# Fitting a minibinder to the strand and helices of an archaeal hydrolase

A phenylalanine sits in the middle of this site, on a strand at the target's N terminus, with helices on either side and arginines nearby. The target is an alpha/beta superfamily hydrolase from Natrarchaeobaculum sulfurireducens, and the binder is a 69-residue minibinder. Everything said here about structures and binding comes from computational prediction, not measurement.

Target: MGYFGSSTGAAAALRAATHLQDDVAAVVSRGGRVDLASEVLEDVRAKTLFVVGGADSQVLALNREAAMRLSCEHDVHVVKDAGHRFEGPGELEEVADVATTWFAEAMT

Starting binder: QNFGELSIPIKKELLKDKKAIRKYFAKNIKKVKEFKKEVEKYFDDEDFIKDLDEQVKALKFLIKKFLAQ

The two are predicted to dock like this:
Amino acid sequence: MGYFGSSTGAAAALRAATHLQDDVAAVVSRGGRVDLASEVLEDVRAKTLFVVGGADSQVLALNREAAMRLSCEHDVHVVKDAGHRFEGPGELEEVADVATTWFAEAMT
Amino acid sequence: QNFGELSIPIKKELLKDKKAIRKYFAKNIKKVKEFKKEVEKYFDDEDFIKDLDEQVKALKFLIKKFLAQ
């Protein structure tokens, strides 16, 4: 199974992934406060994608730092010029594109 | 659990059935909208309310992409 989590929900998704272990194959975070799950990041086994807005500078820095702690297969996808809520044209569509691709690859 | 409406589990068998995808995501969008009403009723947290609105929008785009596969 996979988790799609946003903001503080991304921390909940990462915690669920460590608790459920191999039952969770993938996690995708959208603009996530993944730093709130910092104590479990090295324990995440799920294939993990952080999607962050390029103009969301503080959250982007937190996500890059958190990604350095991940031991699993992972990536950070930056949506160019996007803010925290991805309100610009095409931005949430780009999030959905990379998320669904990630889930398909990790769960099939 | 307090963040369950900002996090959605996606089961592998769901990805193989377009009717199940529509039903599952419609149910989850409804849950987020109902939770938003409770938050608006009892809490003054504008940023959290905006996060719930954006989650609904994100789920709608996820439906589109899963159904296009």
């Amino acid at each position: 199974m996979g988790y799609f989590g946003s903001s503080t929900g991304a921390a909940a998704a990462l915690r669920a992934a460590t608790h459920l272990q191999d039952d969770v194959a993938a996690v995708v975070s959208r603009g996530g406060r993944v730093d709130l799950a910092s104590e479990v990041l090295e324990d995440v086994r799920a294939k993990t994608l952080f999607v962050v807005g390029g103009a969301d500078s503080q959250v982007l820095a937190l996500n890059r730092e958190a990604a350095m702690r991940l031991s699993c297969e992972h990536d950070v996808h930056v949506v160019k010029d996007a803010g925290h809520r991805f309100e610009g044209p095409g931005e949430l569509e780009e999030v959905a594109d990379v998320a669904t691709t990630w889930f398909a690859e990790a769960m099939t | 659990q307090n963040f369950g409406e900002l996090s959605i589990p996606i089961k592998k068998e769901l990805l193989k059935d377009k009717k199940a995808i529509r039903k599952y995501f419609a149910k989850n969008i409804k849950k987020v909208k109902e939770f938003k009403k409770e938050v608006e009723k009892y809490f003054d947290d504008e940023d959290f309310i905006k996060d719930l609105d954006e989650q609904v929008k994100a789920l709608k785009f996820l439906i589109k992409k899963f159904l296009a596969q």

That phenylalanine is target F4. The binder lays a short strand, I8 to I10, alongside it, pairing backbones with target F4 and G2. The binder's third helix runs from target R85, across F4, to the target helix carrying L92, E93, A96 and T100. Every swap below is in the binder, and each trial is compared with the running best.

## Trial 1: I21V+K50E

Under I21V+K50E, predicted affinity goes up. Binder K50 lay against target R85, positive beside positive; E50 keeps the contact and adds a salt bridge. Position 21, in the second helix, makes no lasting target contact either way. The charge reversal is the likelier cause, though it is not isolated. Both swaps are carried forward.

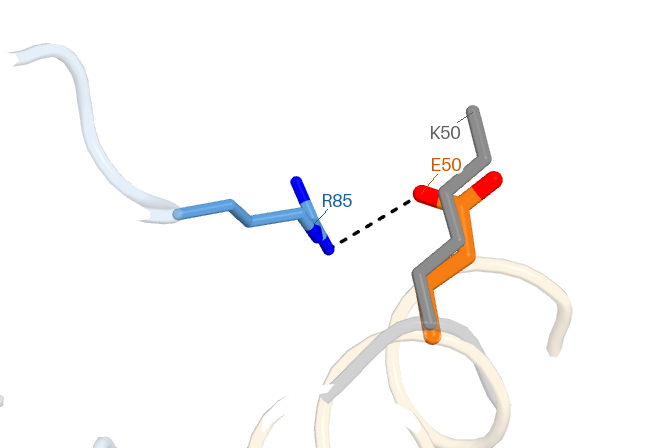
K50E beside target R85, with the old side chain gray, the new one orange and target residues blue. In every panel, a dashed line is a polar contact in that particular model; the text counts only contacts that most of the models share.

## Trial 2: K65W

The sequence containing K65W is predicted to bind far more loosely. Binder K65 stretches along target A96, D97 and T100 and pairs with E93. Tryptophan is bulky and uncharged, probably a poor match for this acidic surface, and the binder no longer docks convincingly.

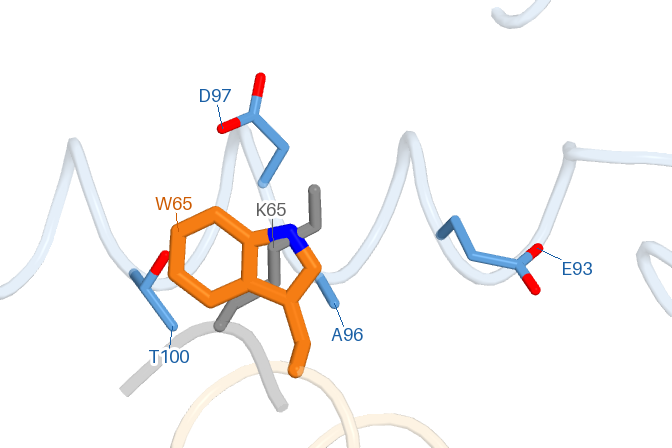
K65W with target E93, A96, D97 and T100.

## Trial 3: P9E+I10L

The modeled complex suggests that P9E+I10L greatly loosens binding. In the binder's strand, P9 rests against target Y3, and I10 against G2, F4 and F103. The variant finds no reliable placement. Losing proline's rigidity or isoleucine's strand-favoring beta branch could each be responsible.

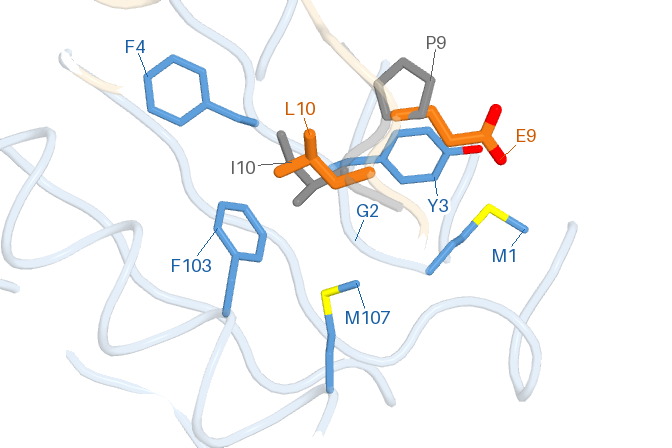
P9E+I10L with target G2, Y3, F4 and F103.

## Trial 4: I8L+K65N

What I8L+K65N does to predicted binding is weaken it. Binder L8 keeps the backbone hydrogen bond to target F4. N65 hydrogen-bonds to the backbone of target A96 but gives up lysine's contact with D97 and its salt bridge to E93. The lost charge may matter, though either swap could contribute.

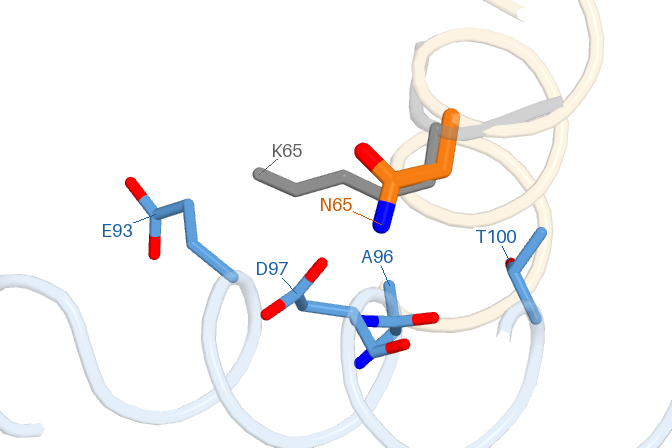
K65N with target E93, A96, D97 and T100.

## Trial 5: I10Q+E50Y+D51Y+Q55K

The I10Q+E50Y+D51Y+Q55K change seems to hurt predicted binding badly. It puts a polar side chain by target F103, removes the acids that paired with target R85, and replaces a hydrogen bond partner of target S6 with a positive charge. No dependable complex emerges, and the blame cannot be divided.

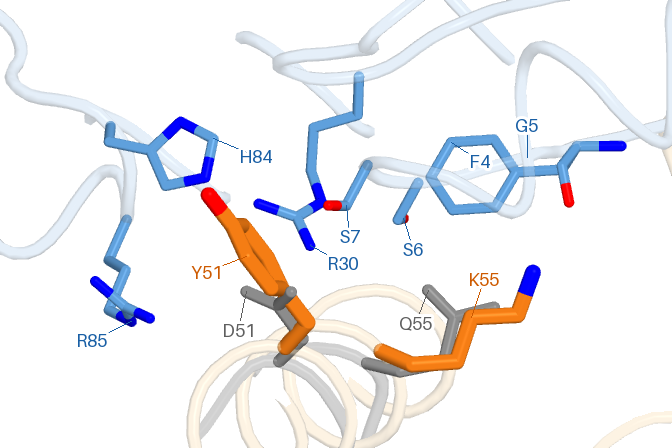
D51Y and Q55K, laid onto the earlier design's pose, with target S6, S7, R30 and R85.

## Trial 6: I10S+E50Y

Under I10S+E50Y, predicted affinity falls sharply. Serine is too small and polar to cover target F4 and F103 as isoleucine does, and tyrosine cannot form a salt bridge with target R85. Either loss might explain why the binder's position becomes uncertain.

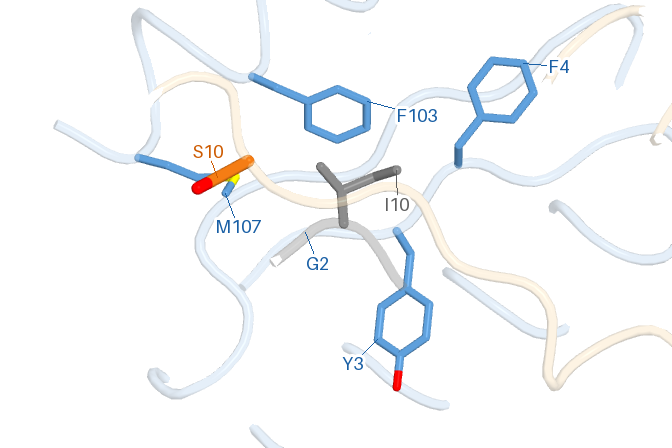
I10S, laid onto the earlier design's pose, with target G2, F4 and F103.

## Trial 7: S7Y

The sequence containing S7Y is predicted to bind more tightly. Binder S7, in the loop before the strand, reached only target G9. Tyrosine spreads over target Y3, A12, A13 and A16, where the small alanines plausibly leave room for a ring. Binder L6 loses its backbone bond to target S6, while binder D51 gains hydrogen bonds to target S6 and R30. S7Y joins the running best.

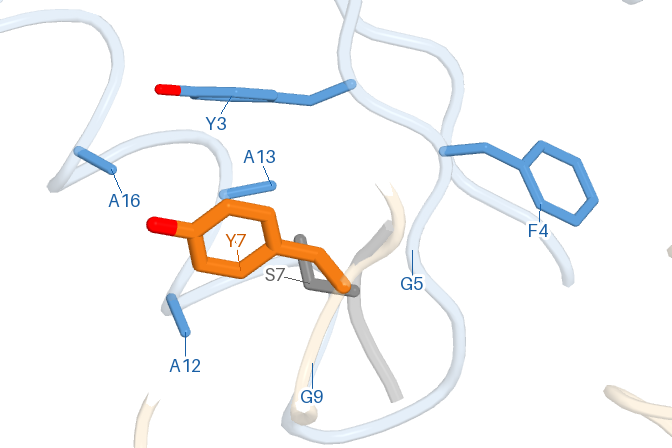
S7Y with target Y3, G9, A12, A13 and A16.

## Trial 8: Y7V

The modeled complex suggests that Y7V loosens binding. Valine touches target Y3, G9 and A13 but misses A12 and A16, and binder D51's new hydrogen bonds disappear. The patch apparently rewards reach as well as hydrophobicity, so tyrosine stays.

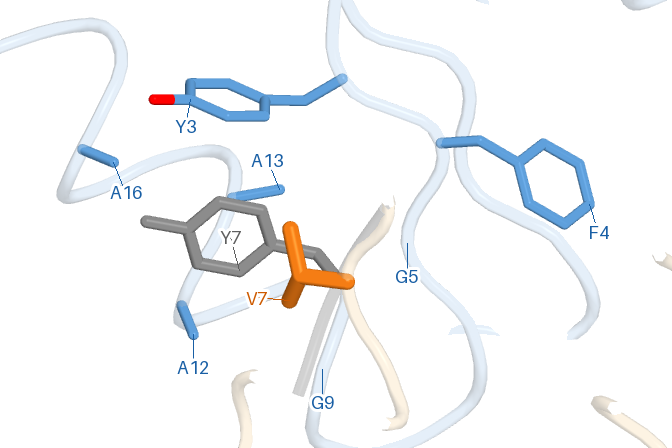
Y7V with target Y3, G9, A12, A13 and A16.

## Trial 9: F48I+F66I

What F48I+F66I does to predicted binding is weaken it severely. Both sit in the binder's third helix. F48 only grazed target S7 and T8, whereas F66 lay against target T100; I48 loses touch and I66 hardly reaches. Binder I10 also slips off target G2 and F4, so the rings may help hold the binder in shape.

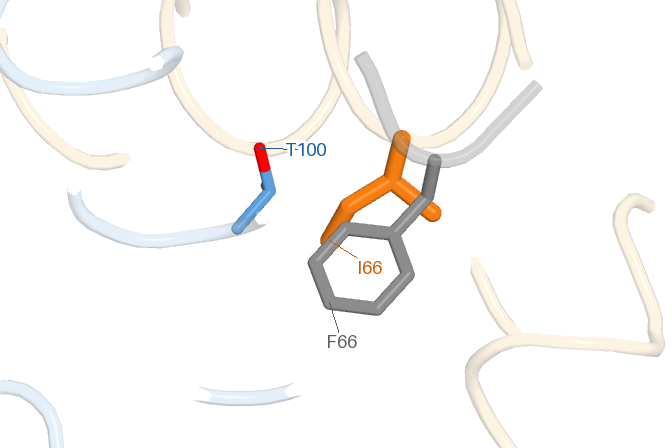
F66I with target T100.

## Trial 10: F66P

The F66P change seems very damaging to predicted binding. Proline removes the ring that met target T100 and lacks the amide hydrogen a helix needs. It may unravel the helix end, including neighboring K65, and the prediction settles on no trustworthy arrangement.

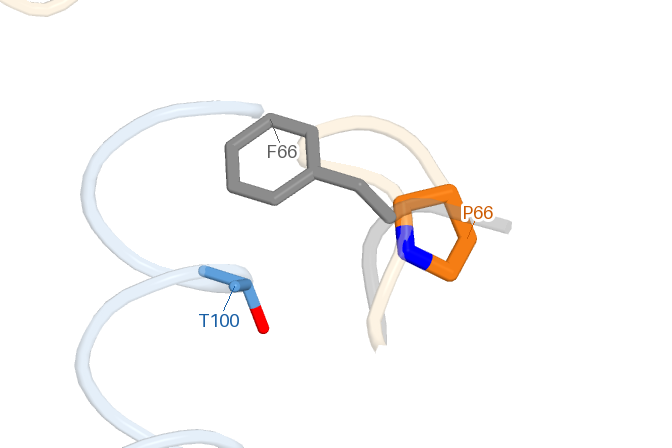
F66P with target T100.

## Trial 11: I8L

Under I8L alone, predicted affinity drops steeply. The backbone bond to target F4 survives, so local contacts explain little. Farther off, binder K12 leaves target M107 and binder D47 loses its salt bridge to target R85. Beta branching may steady the strand, and leucine could have contributed to the loss in trial 4.

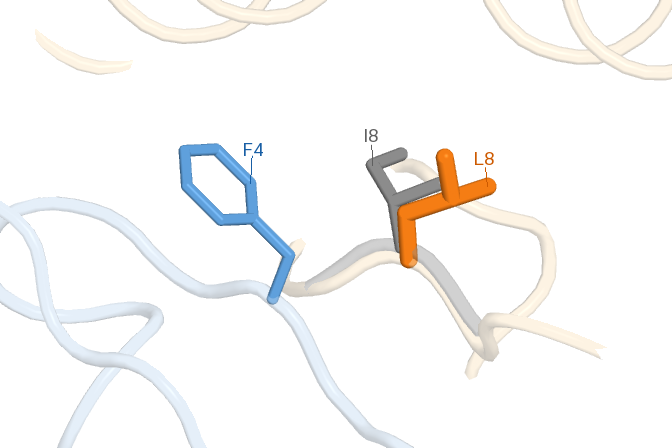
I8L with target F4.

## Trial 12: F61L

The sequence containing F61L is predicted to bind much more loosely. Leucine touches target L92 and E93 just as phenylalanine did, but binder I10 loses target G2 and F4, and binder L15 loses target A104. Perhaps the larger ring sets the spacing between the binder's helix and strand.

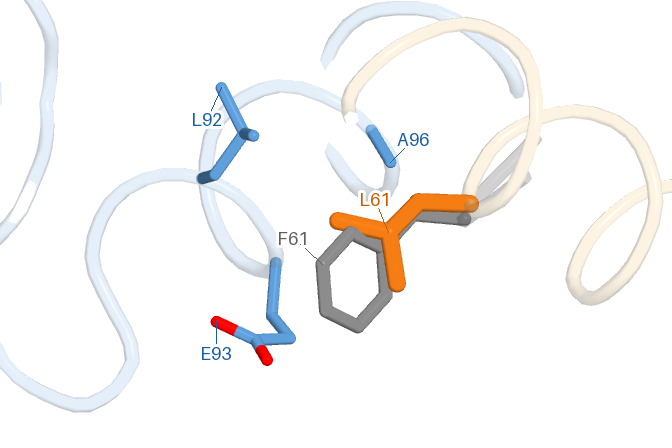
F61L with target L92, E93 and A96.

## Trial 13: L62K

The modeled complex suggests that L62K loosens binding drastically. Binder L62 sits against target F4 and A96, in the hydrophobic middle of the interface. Lysine would probably bury an unpaired charge there, and the variant has no credible docking.

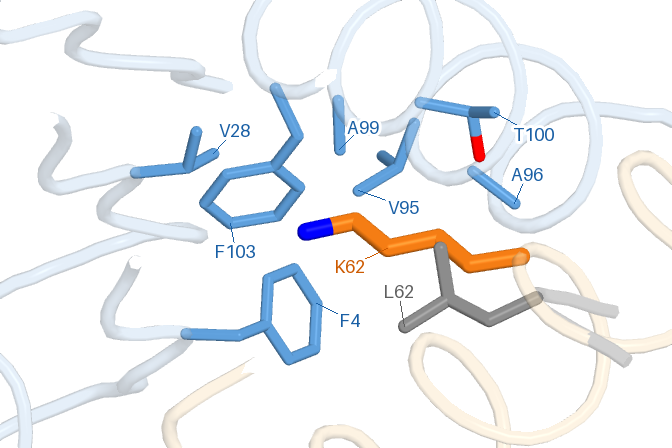
L62K, laid onto the earlier design's pose, with target F4, V95, A96 and F103.

## Trial 14: L6F+D51S+E54D+F66L

What L6F+D51S+E54D+F66L does to predicted binding is weaken it greatly. Binder D54 gains a salt bridge to target R85, and L66 still meets target T100. However, binder F6 trades contact with target A12 for glancing ones, and S51 loses the aspartate's bonds to target S6 and R30. That lost network is a reasonable suspect, though no swap is isolated.

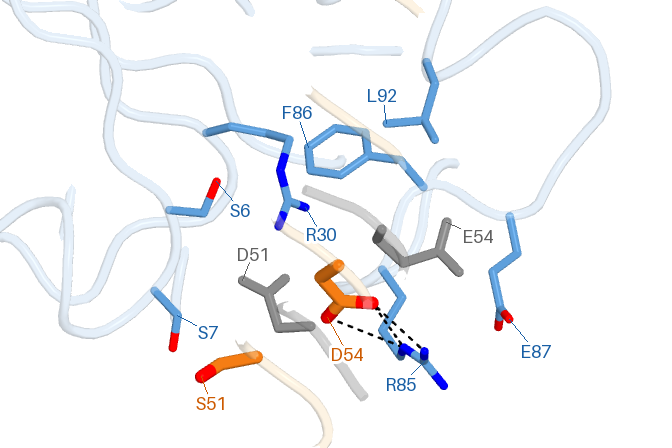
D51S and E54D with target S6, S7, R30 and R85.

## Trial 15: E54T

The E54T change seems to help predicted binding. Binder E54 lay against target R85 but also close to the like charge of target E87. Threonine contacts target R30, R85 and L92, probably relieving the repulsion while offering a methyl group to the leucine. Although binder D47 loses its salt bridge to target R85, the swap is kept.

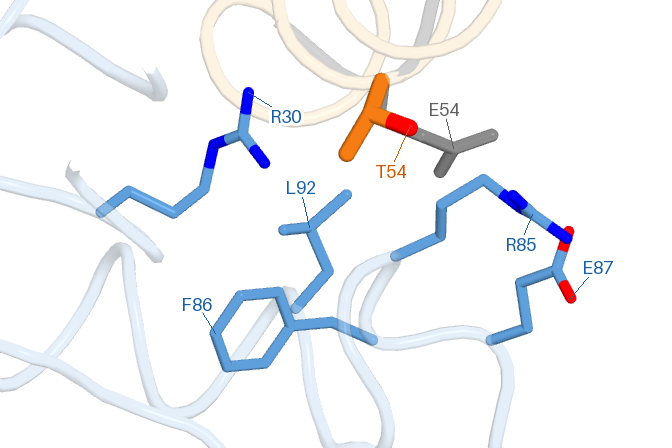
E54T with target R30, R85, E87 and L92.

## Trial 16: K11P+K31R+F48Y+I49A

Under K11P+K31R+F48Y+I49A, predicted affinity rises. Binder Y48 settles against target S7, where phenylalanine only brushed T8. P11, just past the strand, skims target M1, and binder positions 31 and 49 stay off the interface. Elsewhere, binder E5 gains target A12 and binder L59 gains target F4. No single swap can be credited, and all go forward.

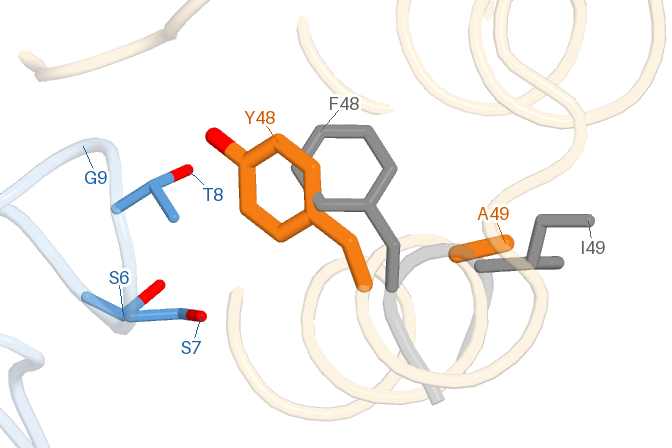
F48Y and I49A with target S6, S7, T8 and G9.

## Trial 17: P9F

The sequence containing P9F is predicted to bind more loosely. Phenylalanine meets target M1 and Y3 as proline did, but binder Y7 loses target A16 and binder K12 loses target M107. Proline's value may lie in fixing the backbone so that its neighbors line up.

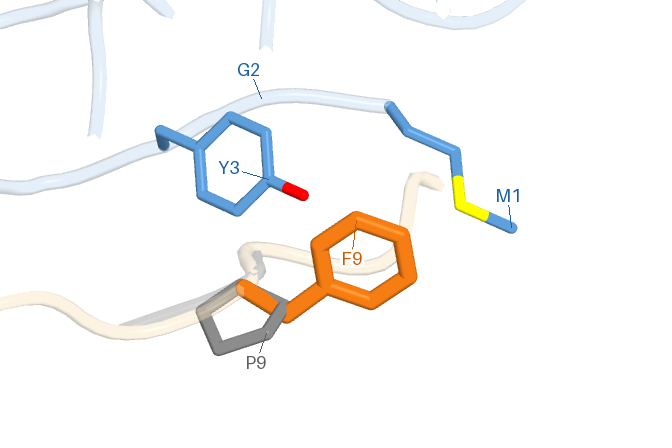
P9F with target M1, G2 and Y3.

## Trial 18: L6I+A58N

The modeled complex suggests that L6I+A58N leaves binding about unchanged. Binder position 6 skims target G9 either way. N58 keeps alanine's contacts with target F4 and L92, reaches V95, and hydrogen-bonds to R30 and the L92 backbone. The cost of burying an amide may offset those gains. Neither swap is kept.

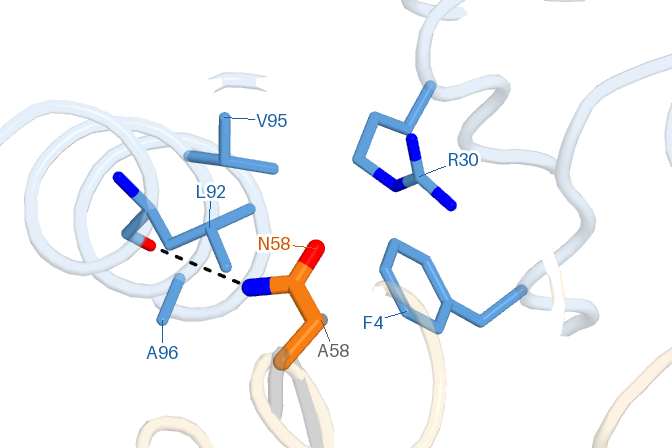
A58N with target F4, R30, L92 and V95.

## What the target wants from a binder

The best design is that of trial 16, carrying S7Y+K11P+I21V+K31R+F48Y+I49A+K50E+E54T. It has a confidently modeled interface and is predicted to bind far better than the start.

Final binder: QNFGELYIPIPKELLKDKKAVRKYFAKNIKRVKEFKKEVEKYFDDEDYAEDLDTQVKALKFLIKKFLAQ

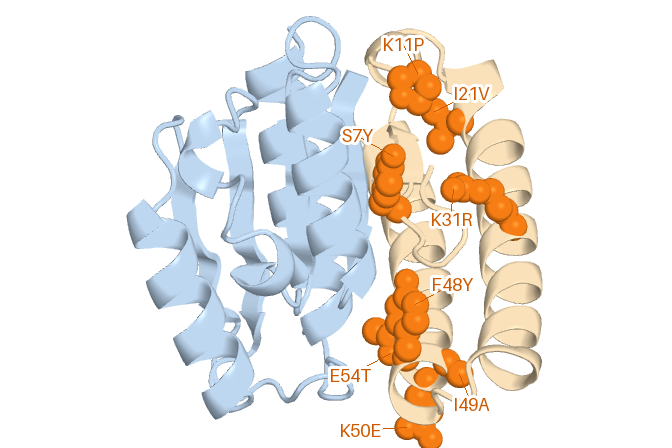
The final complex, target pale blue and binder pale orange, with side chains that differ from the start as orange spheres.

The predictions favor a strand paired with target G2 and F4, built from isoleucine at binder position 8, proline at 9 and probably isoleucine at 10, with a tyrosine at 7 covering the target's alanine patch. The binder's helix should offer leucine at 62 to target F4 and A96, and keep its rings at 61 and, less certainly, 66.

Around that core, they favor matched charges: acids at binder 50 and 51 for target R85 and R30, a small neutral threonine at 54 near target E87, and lysine at 65 for target E93 and D97. The support for 50 and 51 comes only from combined swaps.

They argue against a charge at binder 62, tryptophan at 65, proline at 66 and, from combined swaps, polar residues at 10. Even conservative swaps deserve caution: I8L and F61L keep their local contacts yet are predicted to bind far worse.